# Tuning a helical minibinder against Immunity protein 26

The starting design was a 63-residue minibinder that laid its second and third helices across a loop-rich face of Immunity protein 26, from Pseudomonadota.

Target sequence: MNGARVTKNGSSRRQAPRAGDVFAIPLRARGYGFGRLLYLDGRWRLAEFFACFRKTPEFSNDILEAHRAMPVHNIVTLPIESGDWPVVARNTDVSSIDLESLKFYRGLKGARSSVELNGTSEAITEQAAANMASSMPQFPEYISDVLFEKLDELGITNAD

Starting binder: MSYKEEIEELLEKIEKSENIEEKVELLYEAFEVLNGNSSLDDDDIKFYKEFEKLQKKYHRYII

This is the structural model for those sequences.
């Protein structure tokens, strides 16, 4: 998907992703899912993903009222910056999100720990880790696949 | 030393390491360096693609 970006003005400049950006994710050439950036610092680029699916990458406030399709993930923001996942709203209010309560797993199987944004870390079992997203940034193909699978499980990928 | 040279050194250390735990920790460090400095030029994109390859390679130890 290629929108009307600044590239048509003879200037190629990528926009920095920011907390509060809502972005659209083209899924399986059938429509769009939606995510929102919550927090960016160092290697953390956290996004939430809404349980909604639309034929067009258009923002509406009811997207923000949808349930979440999957846990908050640490992501690689490359497609947001390139425009492959177009930003469809900016400066949305993320202040109600309790970022300090988020936990992610780190480390190898058998030696897992949880990590928090403030650096707090503690050893955890594999069972506890199974309920967390990885602290390793996840690449766009993985995010797209998992999001589509979750939306499909919810029966909402029939955008007809 | 530029951040790109720092990433190249981290990737070299990953390649040379014989310890999977060390490789994974170096990959986390490489993400930190790239995310903190990236302007998404061609070199940055190539680095992200290399990180993706490494993450897939180490998948069975992490996931």
């Amino acid at each position: 998907m290629n929108g009307a970006r600044v590239t048509k003005n003879g200037s190629s400049r990528r926009q920095a992703p920011r907390a509060g950006d809502v972005f659209a994710i083209p899924l399986r050439a059938r429509g769009y899912g939606f995510g929102r950036l919550l927090y960016l610092d160092g290697r953390w680029r956290l996004a939430e993903f809404f349980a909604c699916f639309r034929k067009t990458p258009e923002f509406s406030n009811d997207i923000l009222e949808a349930h979440r399709a999957m846990p908050v993930h640490n992501i690689v923001t490359l497609p947001i910056e390139s425009g492959d996942w177009p930003v469809v709203a900016r400066n949305t209010d993320v202040s109600s999100i309790d970022l300090e309560s988020l936990k992610f797993y780190r480390g190898l199987k058998g030696a897992r720990s949880s990590v928090e944004l403030n650096g707090t870390s503690e050893a955890i079992t594999e069972q506890a880790a199974a309920n967390m997203a990885s602290s390793m940034p996840q690449f766009p193909e993985y995010i797209s696949d998992v999001l589509f699978e979750k939306l499909d499980e919810l029966g909402i990928t029939n955008a007809d | 030393m530029s951040y790109k040279e720092e990433i190249e050194e981290l990737l070299e250390k990953i390649e040379k390491s014989e310890n999977i735990e060390e490789k994974v920790e170096l990959l986390y460090e490489a993400f930190e360096v790239l995310n903190g400095n990236s302007s998404l030029d061609d070199d940055d994109i190539k680095f992200y693609k290399e990180f993706e390859k490494l993450q897939k390679k180490y998948h069975r130890y992490i996931i």

At the center, binder L27, Y28, F31, Y48 and Q55 gathered around the target loop running from S135 to F139. Binder E32 and N35 met target R43, binder L40 rested on target L78, and the binder's C-terminal backbone hydrogen-bonded to target K109 and R112.

All structures and binding effects here came from computation, with nothing measured. Each step made its swaps in the best design so far, called the reference.

## Step 1: V24T/I62K

Predicted affinity following V24T/I62K decreased relative to the starting design. In helix 2, threonine only grazed target L108, where valine had sat snugly. K62 leaned on target Y105 but gave up the backbone hydrogen bond to target R112, and binder Y61 lost its backbone pairing with target K109. Either swap could have been responsible.

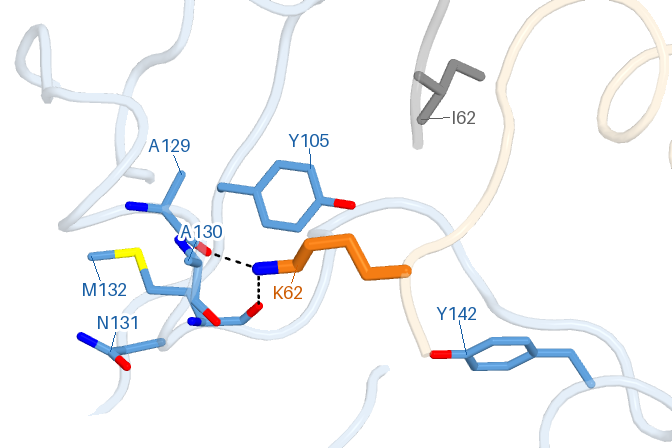
I62K near target Y105 and Y142, with the old binder overlaid on the new pose, the old side chain gray, the new one orange and target residues blue. These views use one predicted model apiece and draw its polar contacts as dashes; the text goes by what most predictions agree on, which may be fewer bonds.

## Step 2: Y28E/F31V/N35Y/I45W

Under Y28E/F31V/N35Y/I45W, computed affinity went down. E28 formed a salt bridge with target R106, Y35 reached target V76 and P137, and W45 settled against target L78. However, V31 kept only target P137, whereas phenylalanine had also covered M136 and F139. That thinner hydrophobic center may have outweighed the additions, and the starting design stayed the reference.

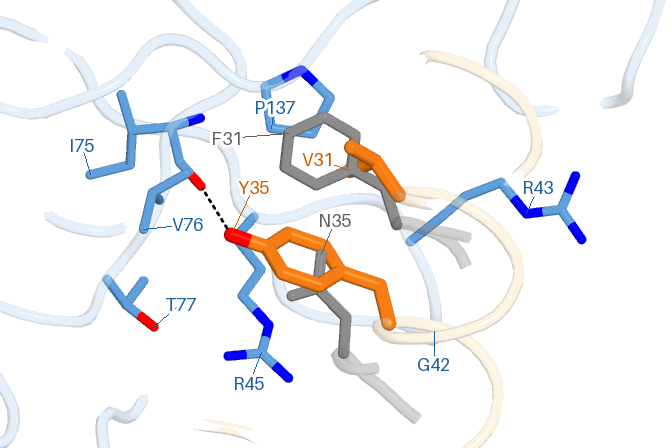
N35Y and F31V with target R43, R45, V76 and P137.

## Step 3: E32Q/Q55R

With E32Q/Q55R, the modelled complex seemed about as tightly bound. Q32 kept the hydrogen bond to the backbone of target R43 and added contact with W44 and P137. In helix 3, R55 lost glutamine's hydrogen bond to the target P137 backbone and its contact with F139. Gains and losses may have cancelled, and neither swap was kept.

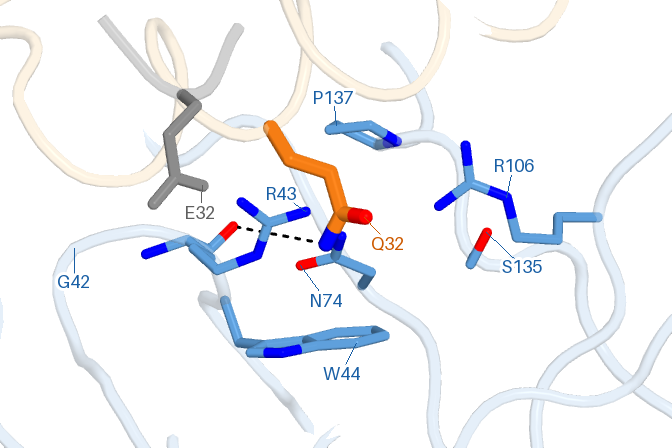
E32Q beside target G42, R43, W44 and P137.

## Step 4: Y28E/I63H

The Y28E/I63H variant was predicted to bind far more tightly than the reference, and replaced it. E28 took over the salt bridge to target R106 from binder E25, kept a hydrogen bond to target S135 and added one to the M136 backbone. At the C-terminus, isoleucine had bonded only through its backbone, whereas histidine's ring hydrogen-bonded to target Y105 and Q138 and lay against Y142. Both swaps plausibly suited their polar surroundings better, though their contributions could not be separated.

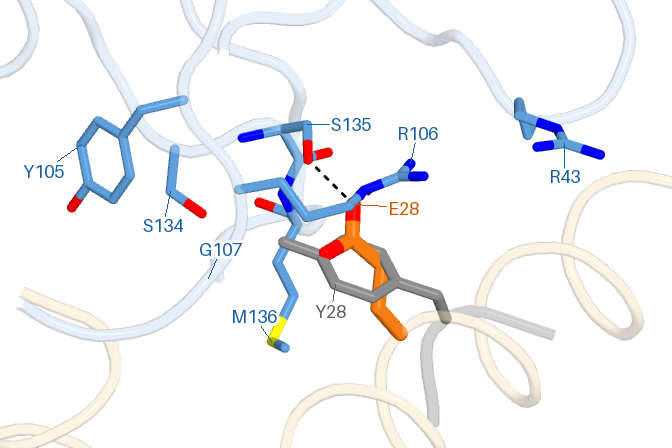
Y28E among target R43, R106, S135 and M136.

## Step 5: E21L/L40W/E52V/Q55E

Placed in the reference, E21L/L40W/E52V/Q55E seemed very unfavorable to predicted binding. L21 and V52 preserved the old packing, and W40 added a hydrogen bond to target E81. E55, though, lost the hydrogen bonds to the target backbone at P137 and F139, the pose shifted, and binder E28 let go of target S135. Glutamate lacks glutamine's amide donor, which may explain part of the loss.

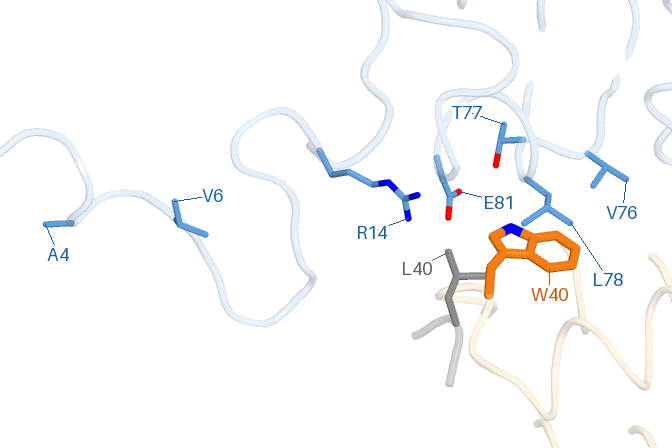
L40W next to target V76, L78 and E81.

## Step 6: E32D/N35I/Y48F/F51L

Expected affinity following E32D/N35I/Y48F/F51L increased, and this variant became the reference. The shorter D32 kept its salt bridge to target R43 but not to R106. I35 stayed against target R43 and R45 and added P137, a natural partner for a nonpolar side chain. F48 retained tyrosine's contacts, while L51 drew back from target F139. Better hydrophobic matching was a possible cause, but no swap was tested alone.

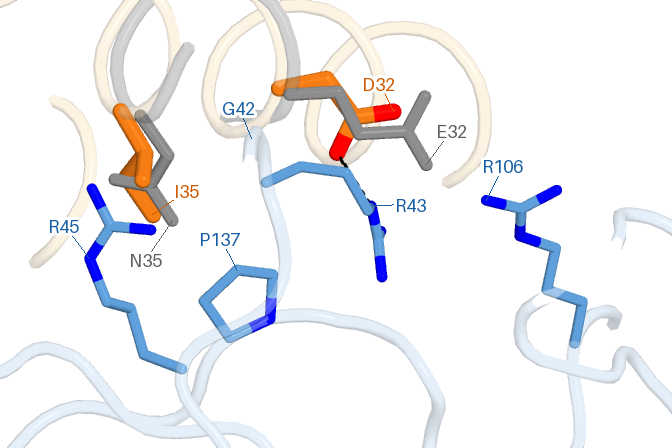
N35I and E32D with target R43, R45, R106 and P137.

## Step 7: Q55I

Under Q55I, predicted affinity went down sharply. Isoleucine still touched target M136, but had no polar group to replace glutamine's hydrogen bonds to the P137 and F139 backbone. Binder E28 also lost its links to target R43 and S135. This lone swap suggested that Q55 anchored the target's central loop and helped neighboring contacts line up.

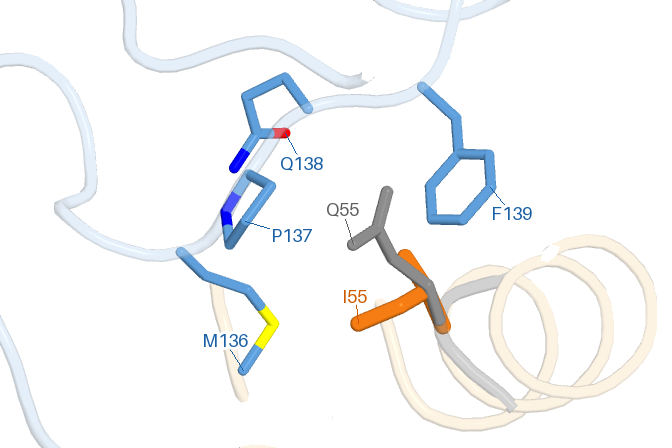
Q55I facing target M136, P137, Q138 and F139.

## Step 8: I62L

With I62L, the computed complex seemed more loosely bound. Local contacts did not explain it, since leucine kept the backbone hydrogen bonds to target Y105 and R112 and the contact with M136. Farther away, binder E28 lost its salt bridge to target R106 and its bond to the M136 backbone, so the altered branching may have acted indirectly.

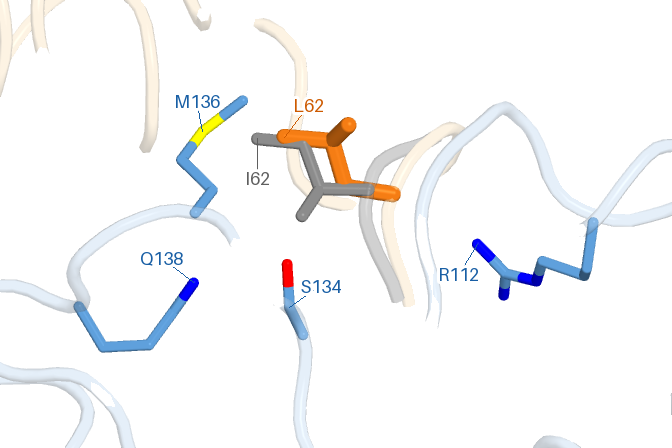
I62L near target R112, S134, M136 and Q138.

## Step 9: F48Y/E52P

The F48Y/E52P variant was modelled as binding less tightly than the reference. Y48 held target V76 and L78 but lost F139, as did binder F31, although P52 still touched that ring. Tyrosine at 48 had reached target F139 in earlier designs, so proline, which tends to distort helices, was the likelier culprit.

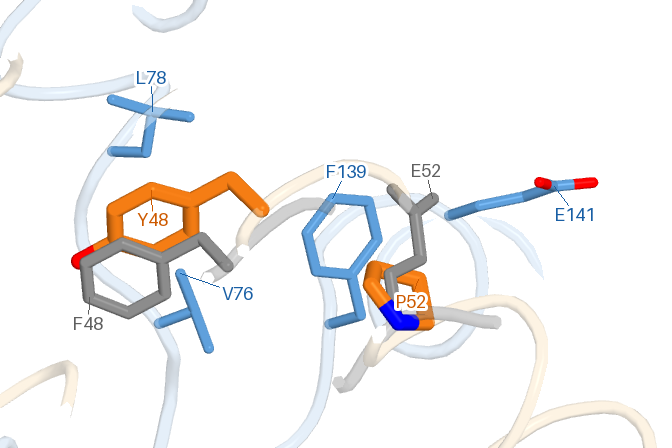
F48Y and E52P with target V76, L78, F139 and E141.

## Step 10: F48D/L51T

In the reference, F48D/L51T appeared highly unfavorable to computed binding. Phenylalanine had spanned target V76, L78 and F139, with leucine brushing F139, and neither replacement made a lasting contact. Binder E28 also slipped from target R43 and S135. Short polar side chains probably left this hydrophobic patch poorly covered.

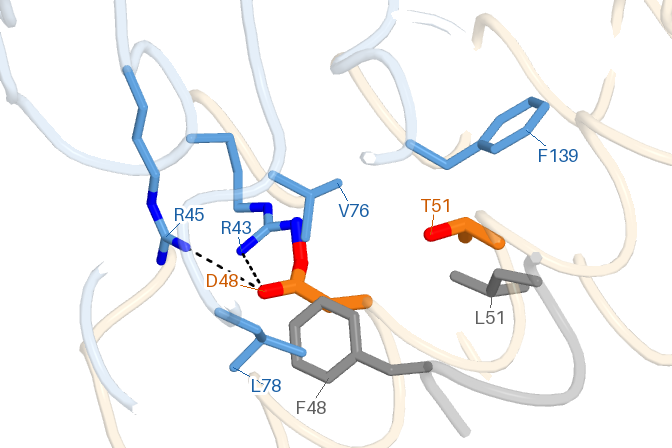
F48D and L51T opposite target V76, L78 and F139.

## Step 11: L51V/Y61F

Predicted affinity following L51V/Y61F decreased greatly. V51 actually made firmer contact with target F139, and F61 skimmed target G107 and L108 much as tyrosine had, so the local changes hardly explained the size of the drop. As in step 8, target R106 switched its salt bridge from binder E28 to E25, perhaps a sign of subtly altered seating.

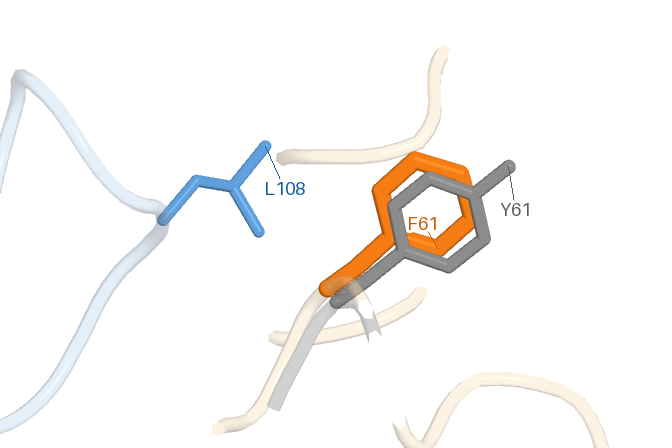
Y61F beside target L108.

## Step 12: E28D/F31D/L40V/I62G

Under E28D/F31D/L40V/I62G, expected affinity went down steeply. No reliable bound arrangement emerged, so the new contacts were unknown. The swaps shortened the acid bridging target R43 and R106, put a charge where F31 had covered target M136, P137 and F139, and trimmed side chains facing target L78 and M136. Any of these could have contributed.

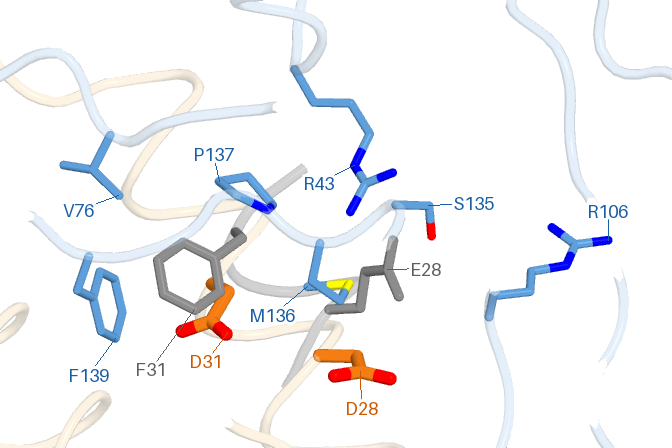
E28D and F31D with target R43, R106, M136 and F139.

## Step 13: E28Y/F31S/D43E/R60E

With E28Y/F31S/D43E/R60E, the modelled complex seemed more loosely bound. Restoring tyrosine at 28 gave a hydrogen bond to target S134 but removed the salt bridges to R43 and R106. The small S31 reached only target P137. Binder positions 43 and 60 had no persistent target contact before or after, which pointed toward the helix 2 swaps.

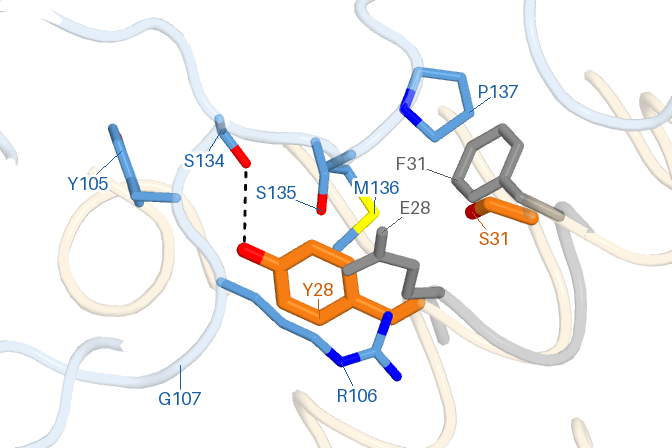
E28Y and F31S near target R106, S134, M136 and P137.

## Step 14: E52G/Q55A

The E52G/Q55A variant was predicted to bind far less tightly than the reference. G52 scarcely reached target F139, and A55 lost all of glutamine's steady contacts with the central loop. Binder E28 again released target R43 and S135. The resemblance to step 7 implicated the missing amide, though glycine may also have destabilized helix 3.

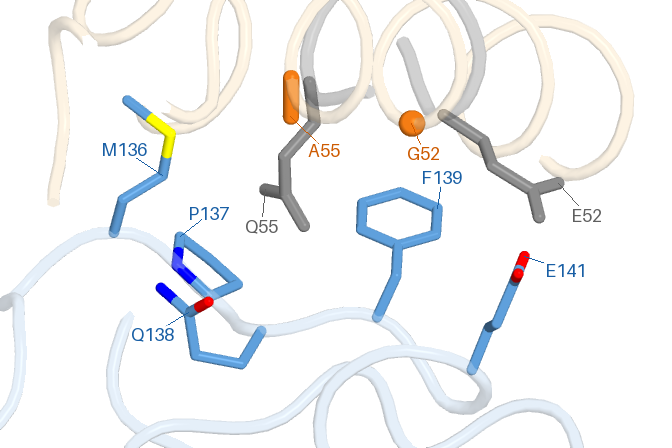
Q55A and E52G along target P137, Q138, F139 and E141.

## Step 15: F31L

On its own, F31L seemed favorable to predicted binding, and it was carried into the reference. Leucine gave up target V76 but held M136, P137 and F139, while binder L51 and Q55 closed in on target F139. It apparently left its neighbors more room than phenylalanine while still spanning the loop, which valine and serine had not done.

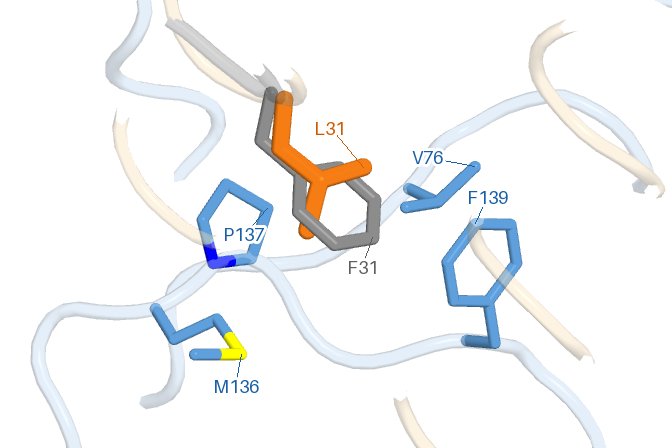
F31L against target V76, M136, P137 and F139.

## Step 16: L31I/E52G/I62L/H63N

Computed affinity following L31I/E52G/I62L/H63N decreased. I31 and L62 kept their packing partners, but G52 made only glancing contact with target F139. N63 retained the hydrogen bond to target Y105 while losing those histidine had made to Q138 and Y142. Since I62L alone had already been unfavorable, the loss could not be pinned on position 63.

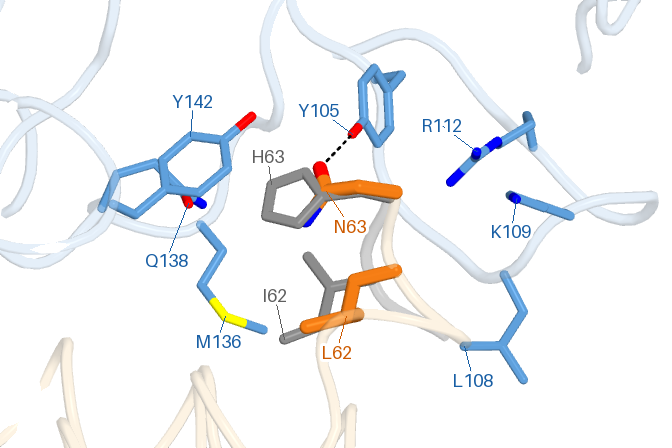
H63N and I62L among target Y105, R112, Q138 and Y142.

## Step 17: I7V/E21A/L40K/K49A

Under I7V/E21A/L40K/K49A, predicted affinity held steady, and the reference stayed. Binder positions 7 and 49 had no regular target contact, and A21 still met target L108. In the binder's loop, K40 kept contact with target L78 and added a salt bridge to E81. That pairing may have earned little because water competes well for exposed charges.

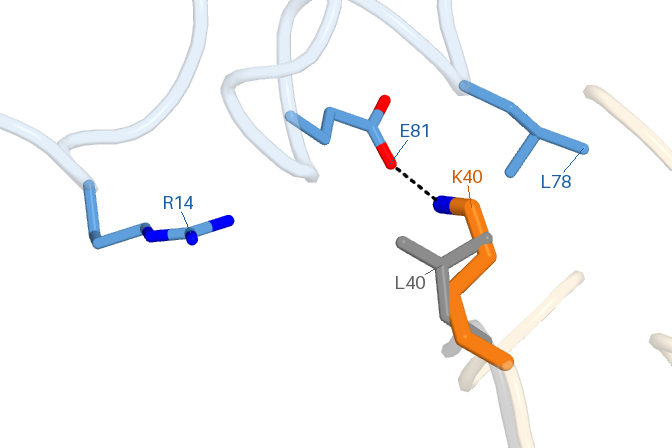
L40K with target R14, L78 and E81.

## Step 18: I45Y/H59R

With I45Y/H59R, the modelled complex seemed about as tightly bound, and neither swap was kept. Y45 only brushed target L78, as isoleucine had, and R59 took histidine's place against target Y142. Binder I62 regained a backbone hydrogen bond to target R112 while binder H63 lost its bond to target Q138, possibly an even trade.

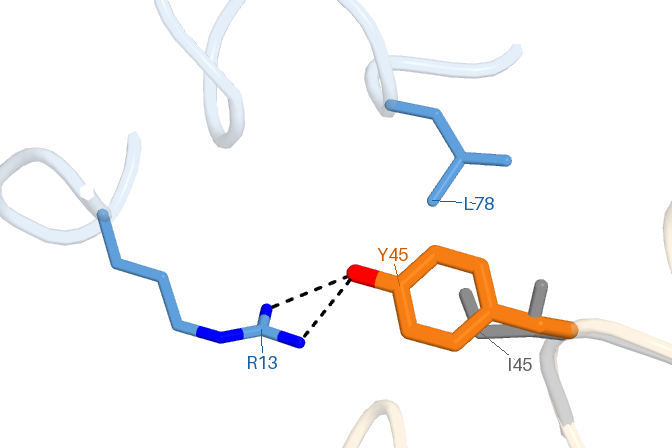
I45Y near target R13 and L78.

## The final design and what the target wants

The best design was the reference from step 15, carrying Y28E/F31L/E32D/N35I/Y48F/F51L/I63H. It was predicted to bind far more tightly than the start, with a confidently modelled interface.

Final binder: MSYKEEIEELLEKIEKSENIEEKVELLEEALDVLIGNSSLDDDDIKFFKELEKLQKKYHRYIH

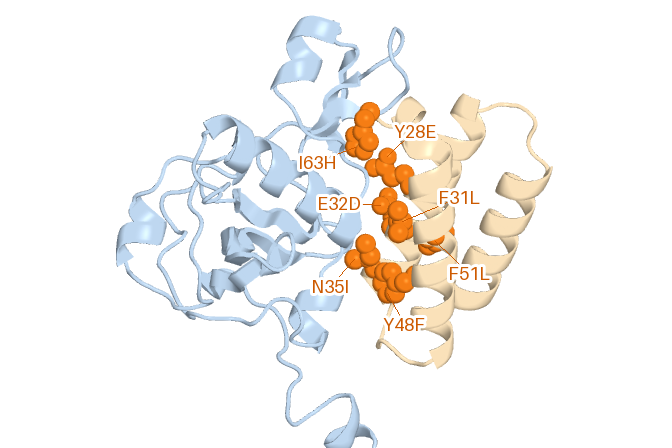
The whole final complex, with the target pale blue, the binder pale orange and side chains that differ from the start as orange spheres.

The predictions favored a binder that gripped the target's S135 to F139 loop with both polar and nonpolar groups. On the polar side, that meant glutamine at binder position 55 to bond with the loop's backbone, and glutamate at 28 to link the loop with target R43 and R106. The best design also had an acid at 32 beside target R43 and histidine at 63 among target Y105, Q138 and Y142, though neither was tested alone.

On the nonpolar side, the predictions preferred leucine at binder position 31 and isoleucine at 62, each supported by a single swap. Isoleucine at 35 and phenylalanine at 48, which arrived in a group, covered target P137 and the V76, L78 and F139 patch. Binder positions 21, 40, 45 and 59 looked more tolerant.

The predictions argued against replacing binder Q55, putting small or charged residues at 31 or 48, and placing proline or glycine in helix 3. Even conservative swaps near the binder's C-terminus deserved caution, since weaker predicted binding repeatedly came with a frayed network around binder E28.